Biochemist: The target is a deaminase from Moraxella atlantae: MNFMQYAYEVSKQSTCLKRRVGCVVVKDNIVISIGFNHGYDEVCHCDMNNKNPHVLHAEEMALKDIDSADSIYVTYKPCDKCMLIIQSKGIKNVYYK

The starting binder is an antibody Fv, numbered sequentially along each chain: VH: QVQLVQSGAEVKKPGSSVKVSCKASGGTLRNYVISWVRQAPGQGLEWMGWILQFINAANYAQKFQGRVIITADESSNTAYMELNSLKSEDTAVYYCAKNSGRSLGGGSTPLESYIDIWGQGTMVTVSS VL: DIVLTQTPLSLPVSLGDQASISCRSSQSLLKSNGNNYLHWYLQKPGQSPKLLIYKASNRFSGVPDRFSGSGSGTDFTLKISRVEAEDLGVYFCSQSGVKYPYTFGAGTKLELK

How does it sit?

Structural biologist: Every structure and binding outcome here is predicted rather than measured. In VH, CDR-H2 lies against the target's Tyr6–Gln13 helix and neighbouring strand residues, while CDR-H3 reaches Ile32, Ser33 and Phe36. VL CDR-L1 meets the target's acidic loop at Asp65 and Asp67, and VL Tyr100 rests on Ile30 and Ile32.

Biochemist: VH Ile55 packs against the target's Tyr6 and Glu9. Is Ile55Met worth pursuing for binding?

Structural biologist: No, it is predicted to bind worse, and no reliable pose emerges. Flexible methionine may fit the helix less snugly than branched isoleucine.

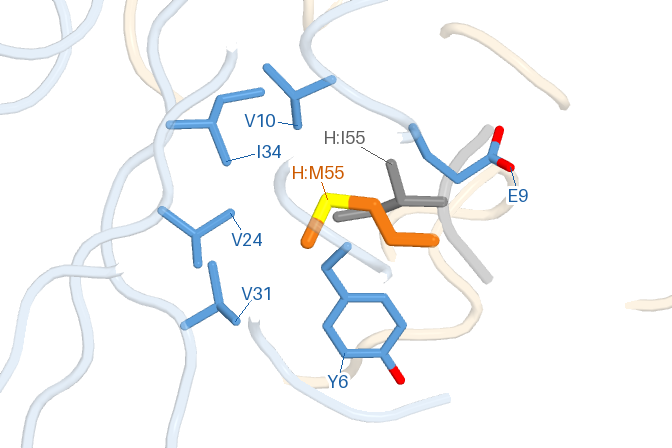
VH Ile55Met near target Tyr6, Glu9 and Val10, with the old side chain gray, the new orange and target residues blue. Throughout, dashed lines are the polar contacts of just the one model drawn; the text counts only contacts that most of the models share.

Biochemist: VH Ala57 touches target Tyr6. Does Ala57Leu leave the target more firmly bound?

Structural biologist: Yes, far more firmly in the prediction, so this becomes the parent. Leucine reaches both Tyr6 and Val31, probably filling a hydrophobic gap between helix and strand. The pose shifts, bringing VH Leu111 against target Val31 and Ser33.

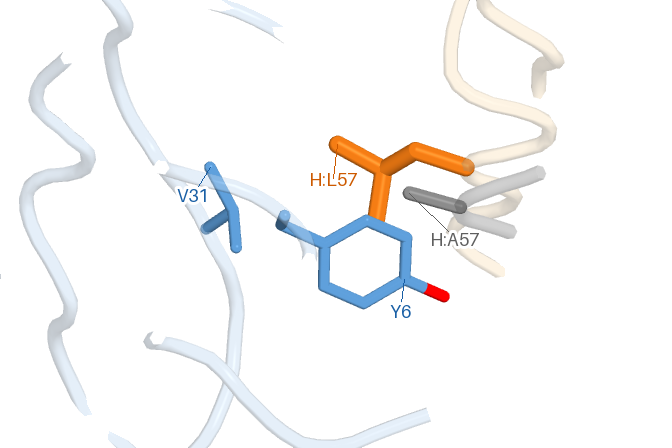
VH Ala57Leu with target Tyr6 and Val31.

Biochemist: VH Leu104 lies on target Gln13 and Phe36. After Leu104Phe, how well does the design bind?

Structural biologist: About as well as the parent, by prediction. The ring meets the same residues and apparently adds little, so leucine stays.

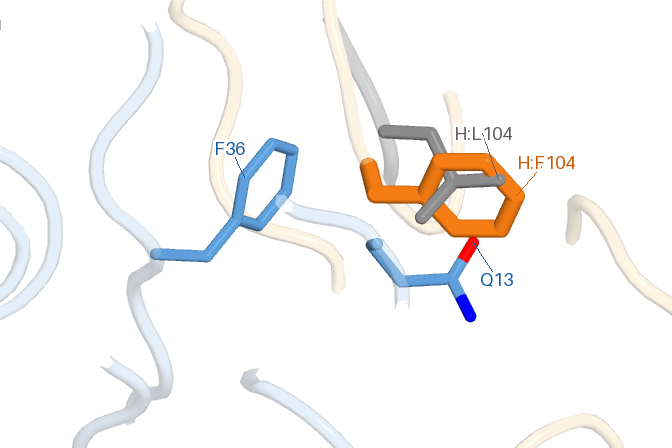
VH Leu104Phe with target Gln13 and Phe36.

Biochemist: VH Ile55 now covers target Tyr6, Glu9 and Val10, and VH Asn59 touches Ile30. Which way does binding move with Ile55Val plus Asn59Arg?

Structural biologist: Sharply downward in the model, with no convincing pose. Valine may underfill the helix contact, or arginine may crowd Ile30; this design cannot separate them.

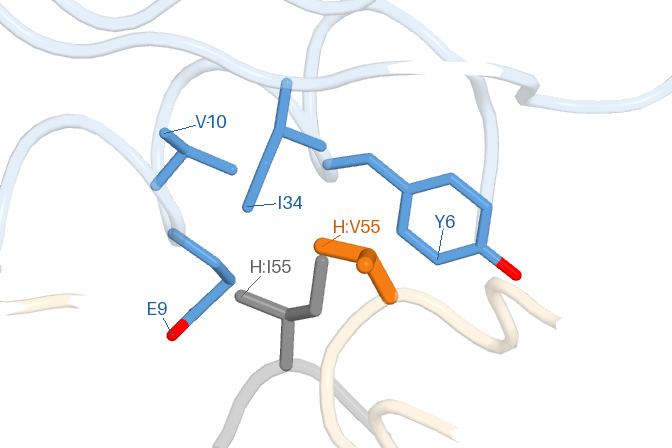
VH Ile55Val with target Tyr6, Glu9, Val10 and Ile34.

Biochemist: VH Ser103 has no lasting target contact. Does Ser103Lys improve binding?

Structural biologist: No, it is predicted to be roughly neutral. Lysine finds no steady partner either, which probably explains the indifference. The parent stands.

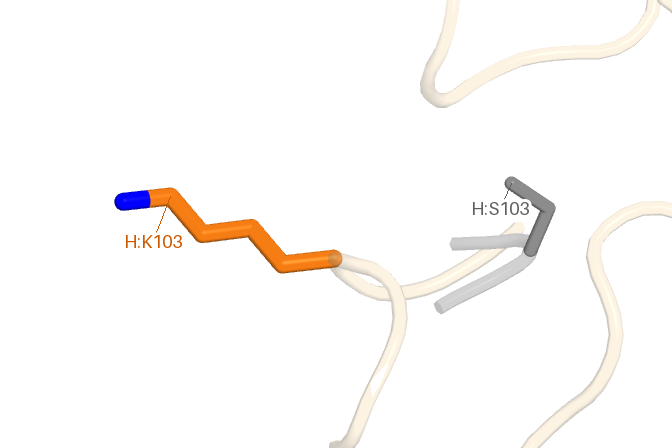
VH Ser103Lys, old binder overlaid on the new pose, with no target residue close enough to draw.

Biochemist: Back at VH Ile55, against target Tyr6, Glu9 and Val10, is Ile55Arg worth pursuing?

Structural biologist: No, predicted binding is far worse, and the pose is unresolved. Glu9 might seem a partner for arginine, but this spot apparently needs compact hydrophobic packing more than charge.

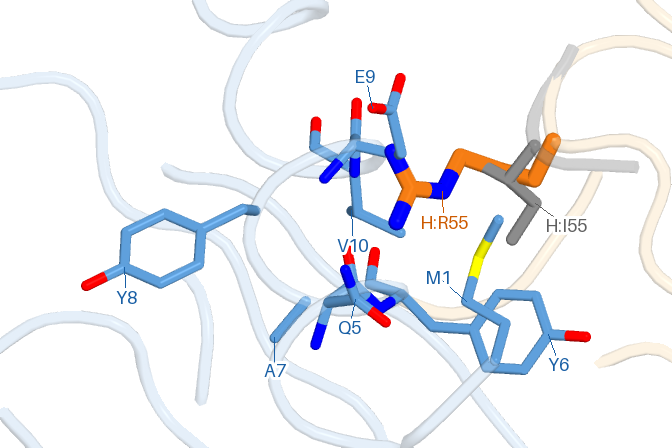
VH Ile55Arg overlaid on the parent's pose, near target Tyr6, Glu9 and Val10.

Biochemist: VH Asn59 touches target Ile30, while VL Tyr37 has no steady contact. Do VH Asn59Phe and VL Tyr37Trp hold the target more firmly?

Structural biologist: No, much less firmly, the model suggests, and it gives no dependable pose. Either larger side chain could cause crowding.

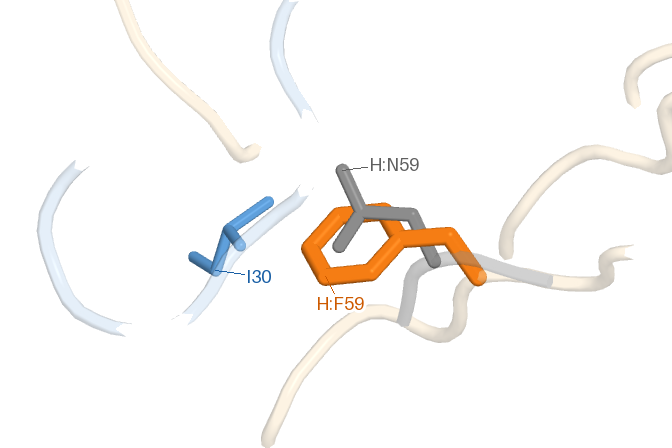
VH Asn59Phe with target Ile30.

Biochemist: VL Lys31 hydrogen-bonds to the target's Asp65 backbone and packs against Asp67. How does VL Lys31Leu fare alongside VH Leu104Phe, at the Gln13 and Phe36 contact?

Structural biologist: Expected binding is about the same, so neither is kept. Phe104 retains both neighbours, and Leu31 loses the hydrogen bond but still meets Asp67. Lysine's charge seems dispensable, even beside an acidic loop.

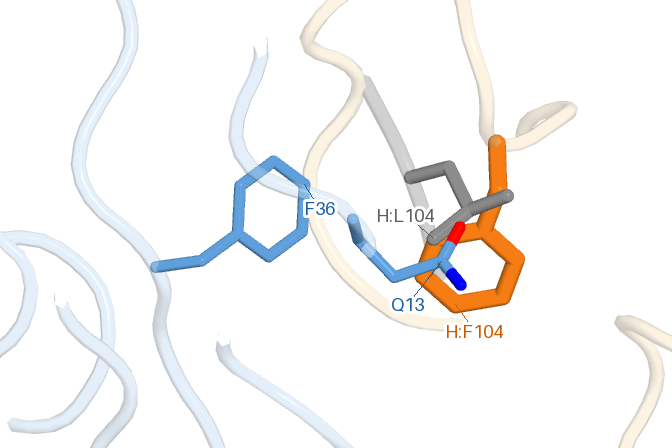
VH Leu104Phe with target Gln13 and Phe36.

Biochemist: VH Leu57 spans target Tyr6 and Val31, and VH Leu104 covers Gln13 and Phe36. Which direction do Leu57Gly and Leu104Ser take binding?

Structural biologist: Steeply downward, as computed, leaving no trustworthy pose. Both remove hydrophobic surface. Losing Leu57 plausibly matters given its earlier benefit, but serine may contribute.

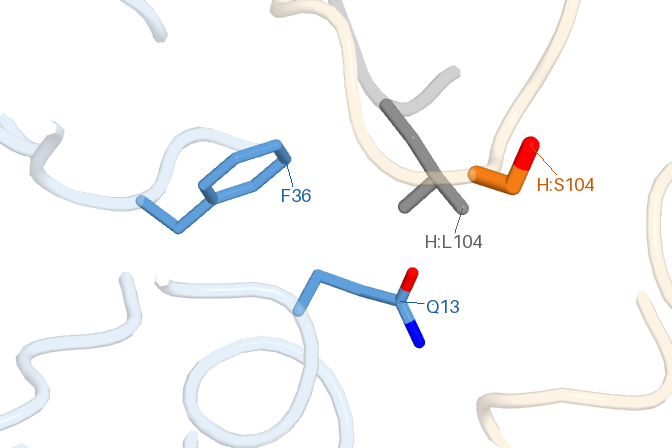
VH Leu104Ser with target Gln13 and Phe36.

Biochemist: VH Pro110 packs against target Ile34, and VL Lys31 meets Asp65 and Asp67. Does VH Pro110Leu with VL Lys31Leu improve binding?

Structural biologist: Yes, predicted binding improves, and both enter the parent. In a shifted pose, Leu110 reaches target His38 and Met61, while Leu31 stays on Asp67. VH Ser108 gains a hydrogen bond to the Gln13 backbone and VL Asn33 one to the Lys64 backbone, though VH Leu111 leaves Val31 and Ile32. Removing proline may free CDR-H3 to settle differently, but that mutation is not tested alone.

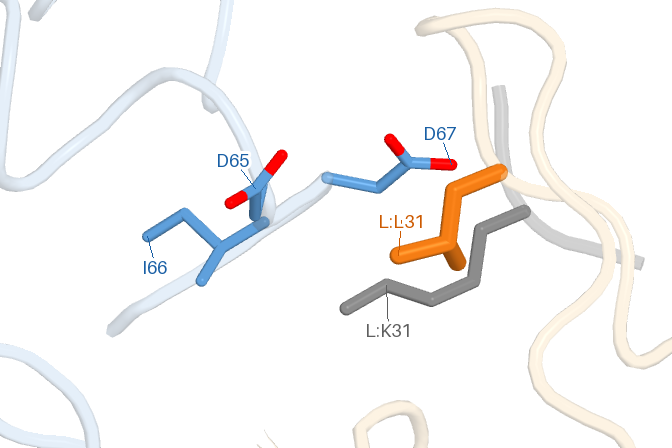
VL Lys31Leu with target Asp65, Ile66 and Asp67.

Biochemist: VH Leu104 now touches target Phe36 and His38, and VH Ser108 contacts Gln13 and Phe36. Is Leu104Thr with Ser108Met worth pursuing?

Structural biologist: No, it is expected to bind worse. The pose moves, Met108 packs against Ile34, and CDR-H3 forms backbone hydrogen bonds with target Ile32, Ser33, Ile34 and Phe36. However, Thr104 has no steady contact, VH Leu110 leaves Met61, and VL loses hydrogen bonds to Lys64 and Asp65. Those losses may outweigh the gains.

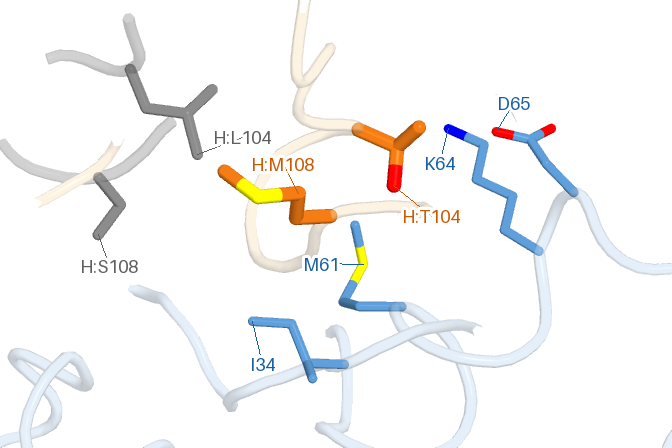
VH Ser108Met and Leu104Thr, old binder overlaid on the new pose, with target Ile34, Met61, Lys64 and Asp65.

Biochemist: VH Asn59 only grazes target Ile30 and Val31, and VL Leu31 rests on Asp67. Is the hold firmer with VH Asn59Asp and VL Leu31Val?

Structural biologist: No, it is predicted to be far weaker, without a credible pose. A carboxylate beside hydrophobic residues could be costly, and valine may fall short of Asp67.

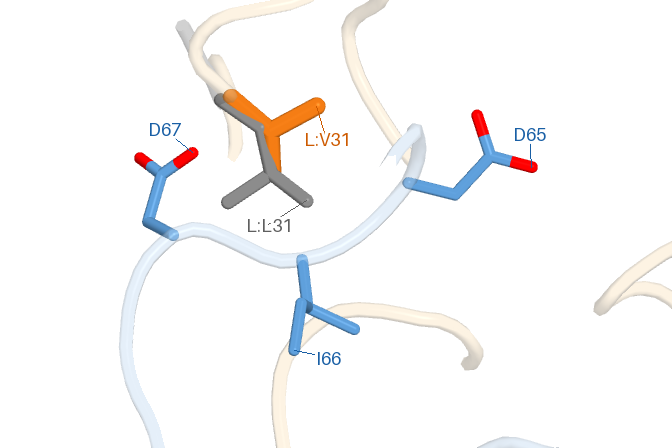
VL Leu31Val overlaid on the parent's pose, with target Asp65, Ile66 and Asp67.

Biochemist: VH Ser108 contacts target Gln13 and Phe36, while VH Glu112 now has no steady partner. How well does the design bind after Ser108Leu and Glu112Leu?

Structural biologist: Better, by prediction, making it the parent. The pose shifts, with Leu108 against target Ile34 and Leu112 against Asp65. The backbones of VH Gly106, Leu108 and Leu110 hydrogen-bond along the target strand, though contacts with Met61 and Lys64 are lost. Similar pairing accompanies Met108 in a poorer design, so pairing alone is insufficient. Removing a negative charge near the acidic loop may help, but neither mutation is isolated.

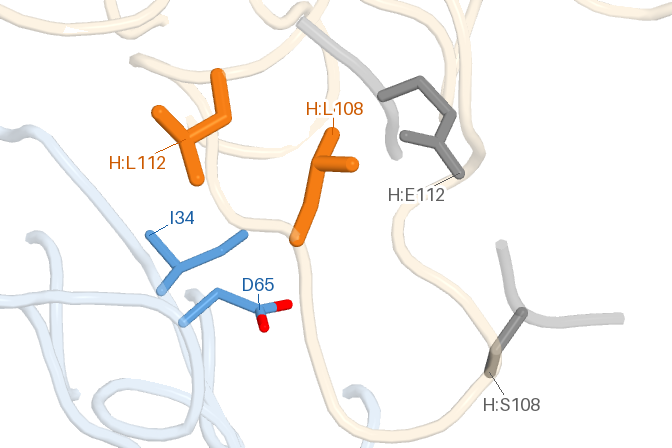
VH Ser108Leu and Glu112Leu, old binder overlaid on the new pose, with target Ile34 and Asp65.

Biochemist: VH Gly101 makes no steady contact, and VH Leu104 now just brushes target Gln13 and Phe36. Which way does binding go with Gly101Asn and Leu104Phe?

Structural biologist: Downward, in the model. Neither new residue engages the target, while VH Leu110 loses Ser33 and VL Asn33 its hydrogen bond to Asp65. The contacts do not reveal why, though replacing glycine could strain the loop.

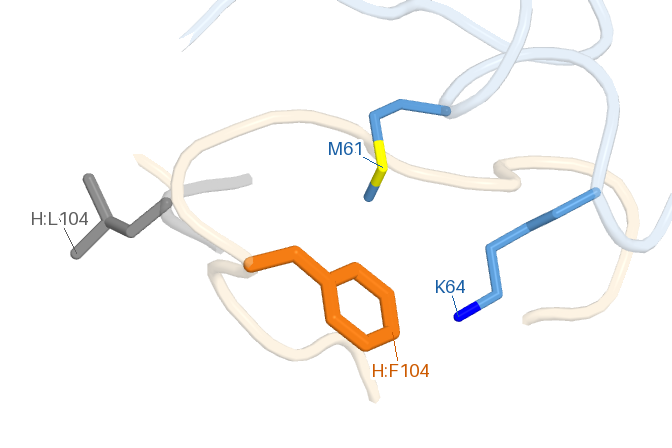
VH Leu104Phe, old binder overlaid on the new pose, with target Met61 and Lys64.

Biochemist: VH Leu57 sits on target Tyr6 and Val31, and VH Asn59 on Ile30. Do Leu57Phe and Asn59Asp improve binding?

Structural biologist: No, predicted binding is much worse. Phe57 keeps both contacts and adds Met1, but Asp59 hardly reaches Ile30, and VL Asn33 loses its bond to Asp65. Aspartate is suspect, appearing in another poor design, although the ring may also be too bulky.

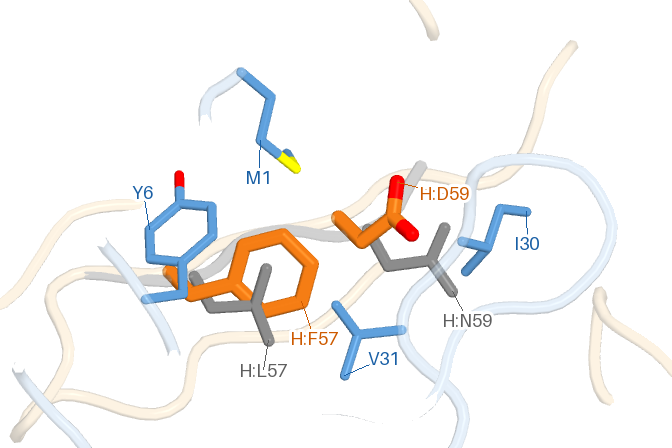
VH Leu57Phe and Asn59Asp with target Met1, Tyr6, Ile30 and Val31.

Biochemist: Which design comes out best overall?

Structural biologist: The one carrying VH Ala57Leu, Ser108Leu, Pro110Leu and Glu112Leu with VL Lys31Leu. It has a confidently modelled interface and is predicted to bind far better than the start: VH: QVQLVQSGAEVKKPGSSVKVSCKASGGTLRNYVISWVRQAPGQGLEWMGWILQFINLANYAQKFQGRVIITADESSNTAYMELNSLKSEDTAVYYCAKNSGRSLGGGLTLLLSYIDIWGQGTMVTVSS VL: DIVLTQTPLSLPVSLGDQASISCRSSQSLLLSNGNNYLHWYLQKPGQSPKLLIYKASNRFSGVPDRFSGSGSGTDFTLKISRVEAEDLGVYFCSQSGVKYPYTFGAGTKLELK

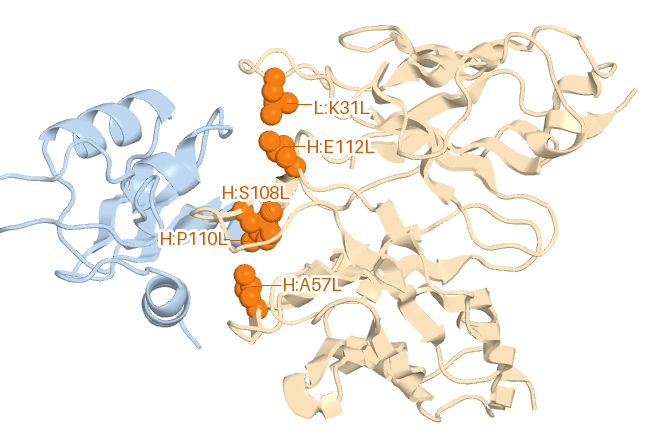
The final complex, with the target pale blue, the binder pale orange and side chains differing from the start as orange spheres.

Biochemist: So what does this target want from a binder?

Structural biologist: The predictions favor aliphatic side chains against its helix and adjoining strand: isoleucine at VH 55 on Tyr6, Glu9 and Val10, and leucine at VH 57 between Tyr6 and Val31, the clearest single gain. VH Phe54 covers Gln13 and Ile34.

They also favor a CDR-H3 that pairs its backbone with target Ile32 through Phe36, with leucines at VH 108, 110 and 111 covering Ile32 to Ile34. At the acidic loop, uncharged residues serve: VH Leu112 and VL Leu31 pack, while VL Ser32 and Asn33 hydrogen-bond to Asp67 and Asp65.

Avoid methionine or arginine at VH 55, and be wary of shrinking VH Ile55, Leu57 or Leu104. Keep VH Asn59 beside Ile30, since every design replacing it is predicted to bind far worse, though always with a second mutation. Extra bulk at VH 104 or positive charge at VH 103 brings no predicted benefit.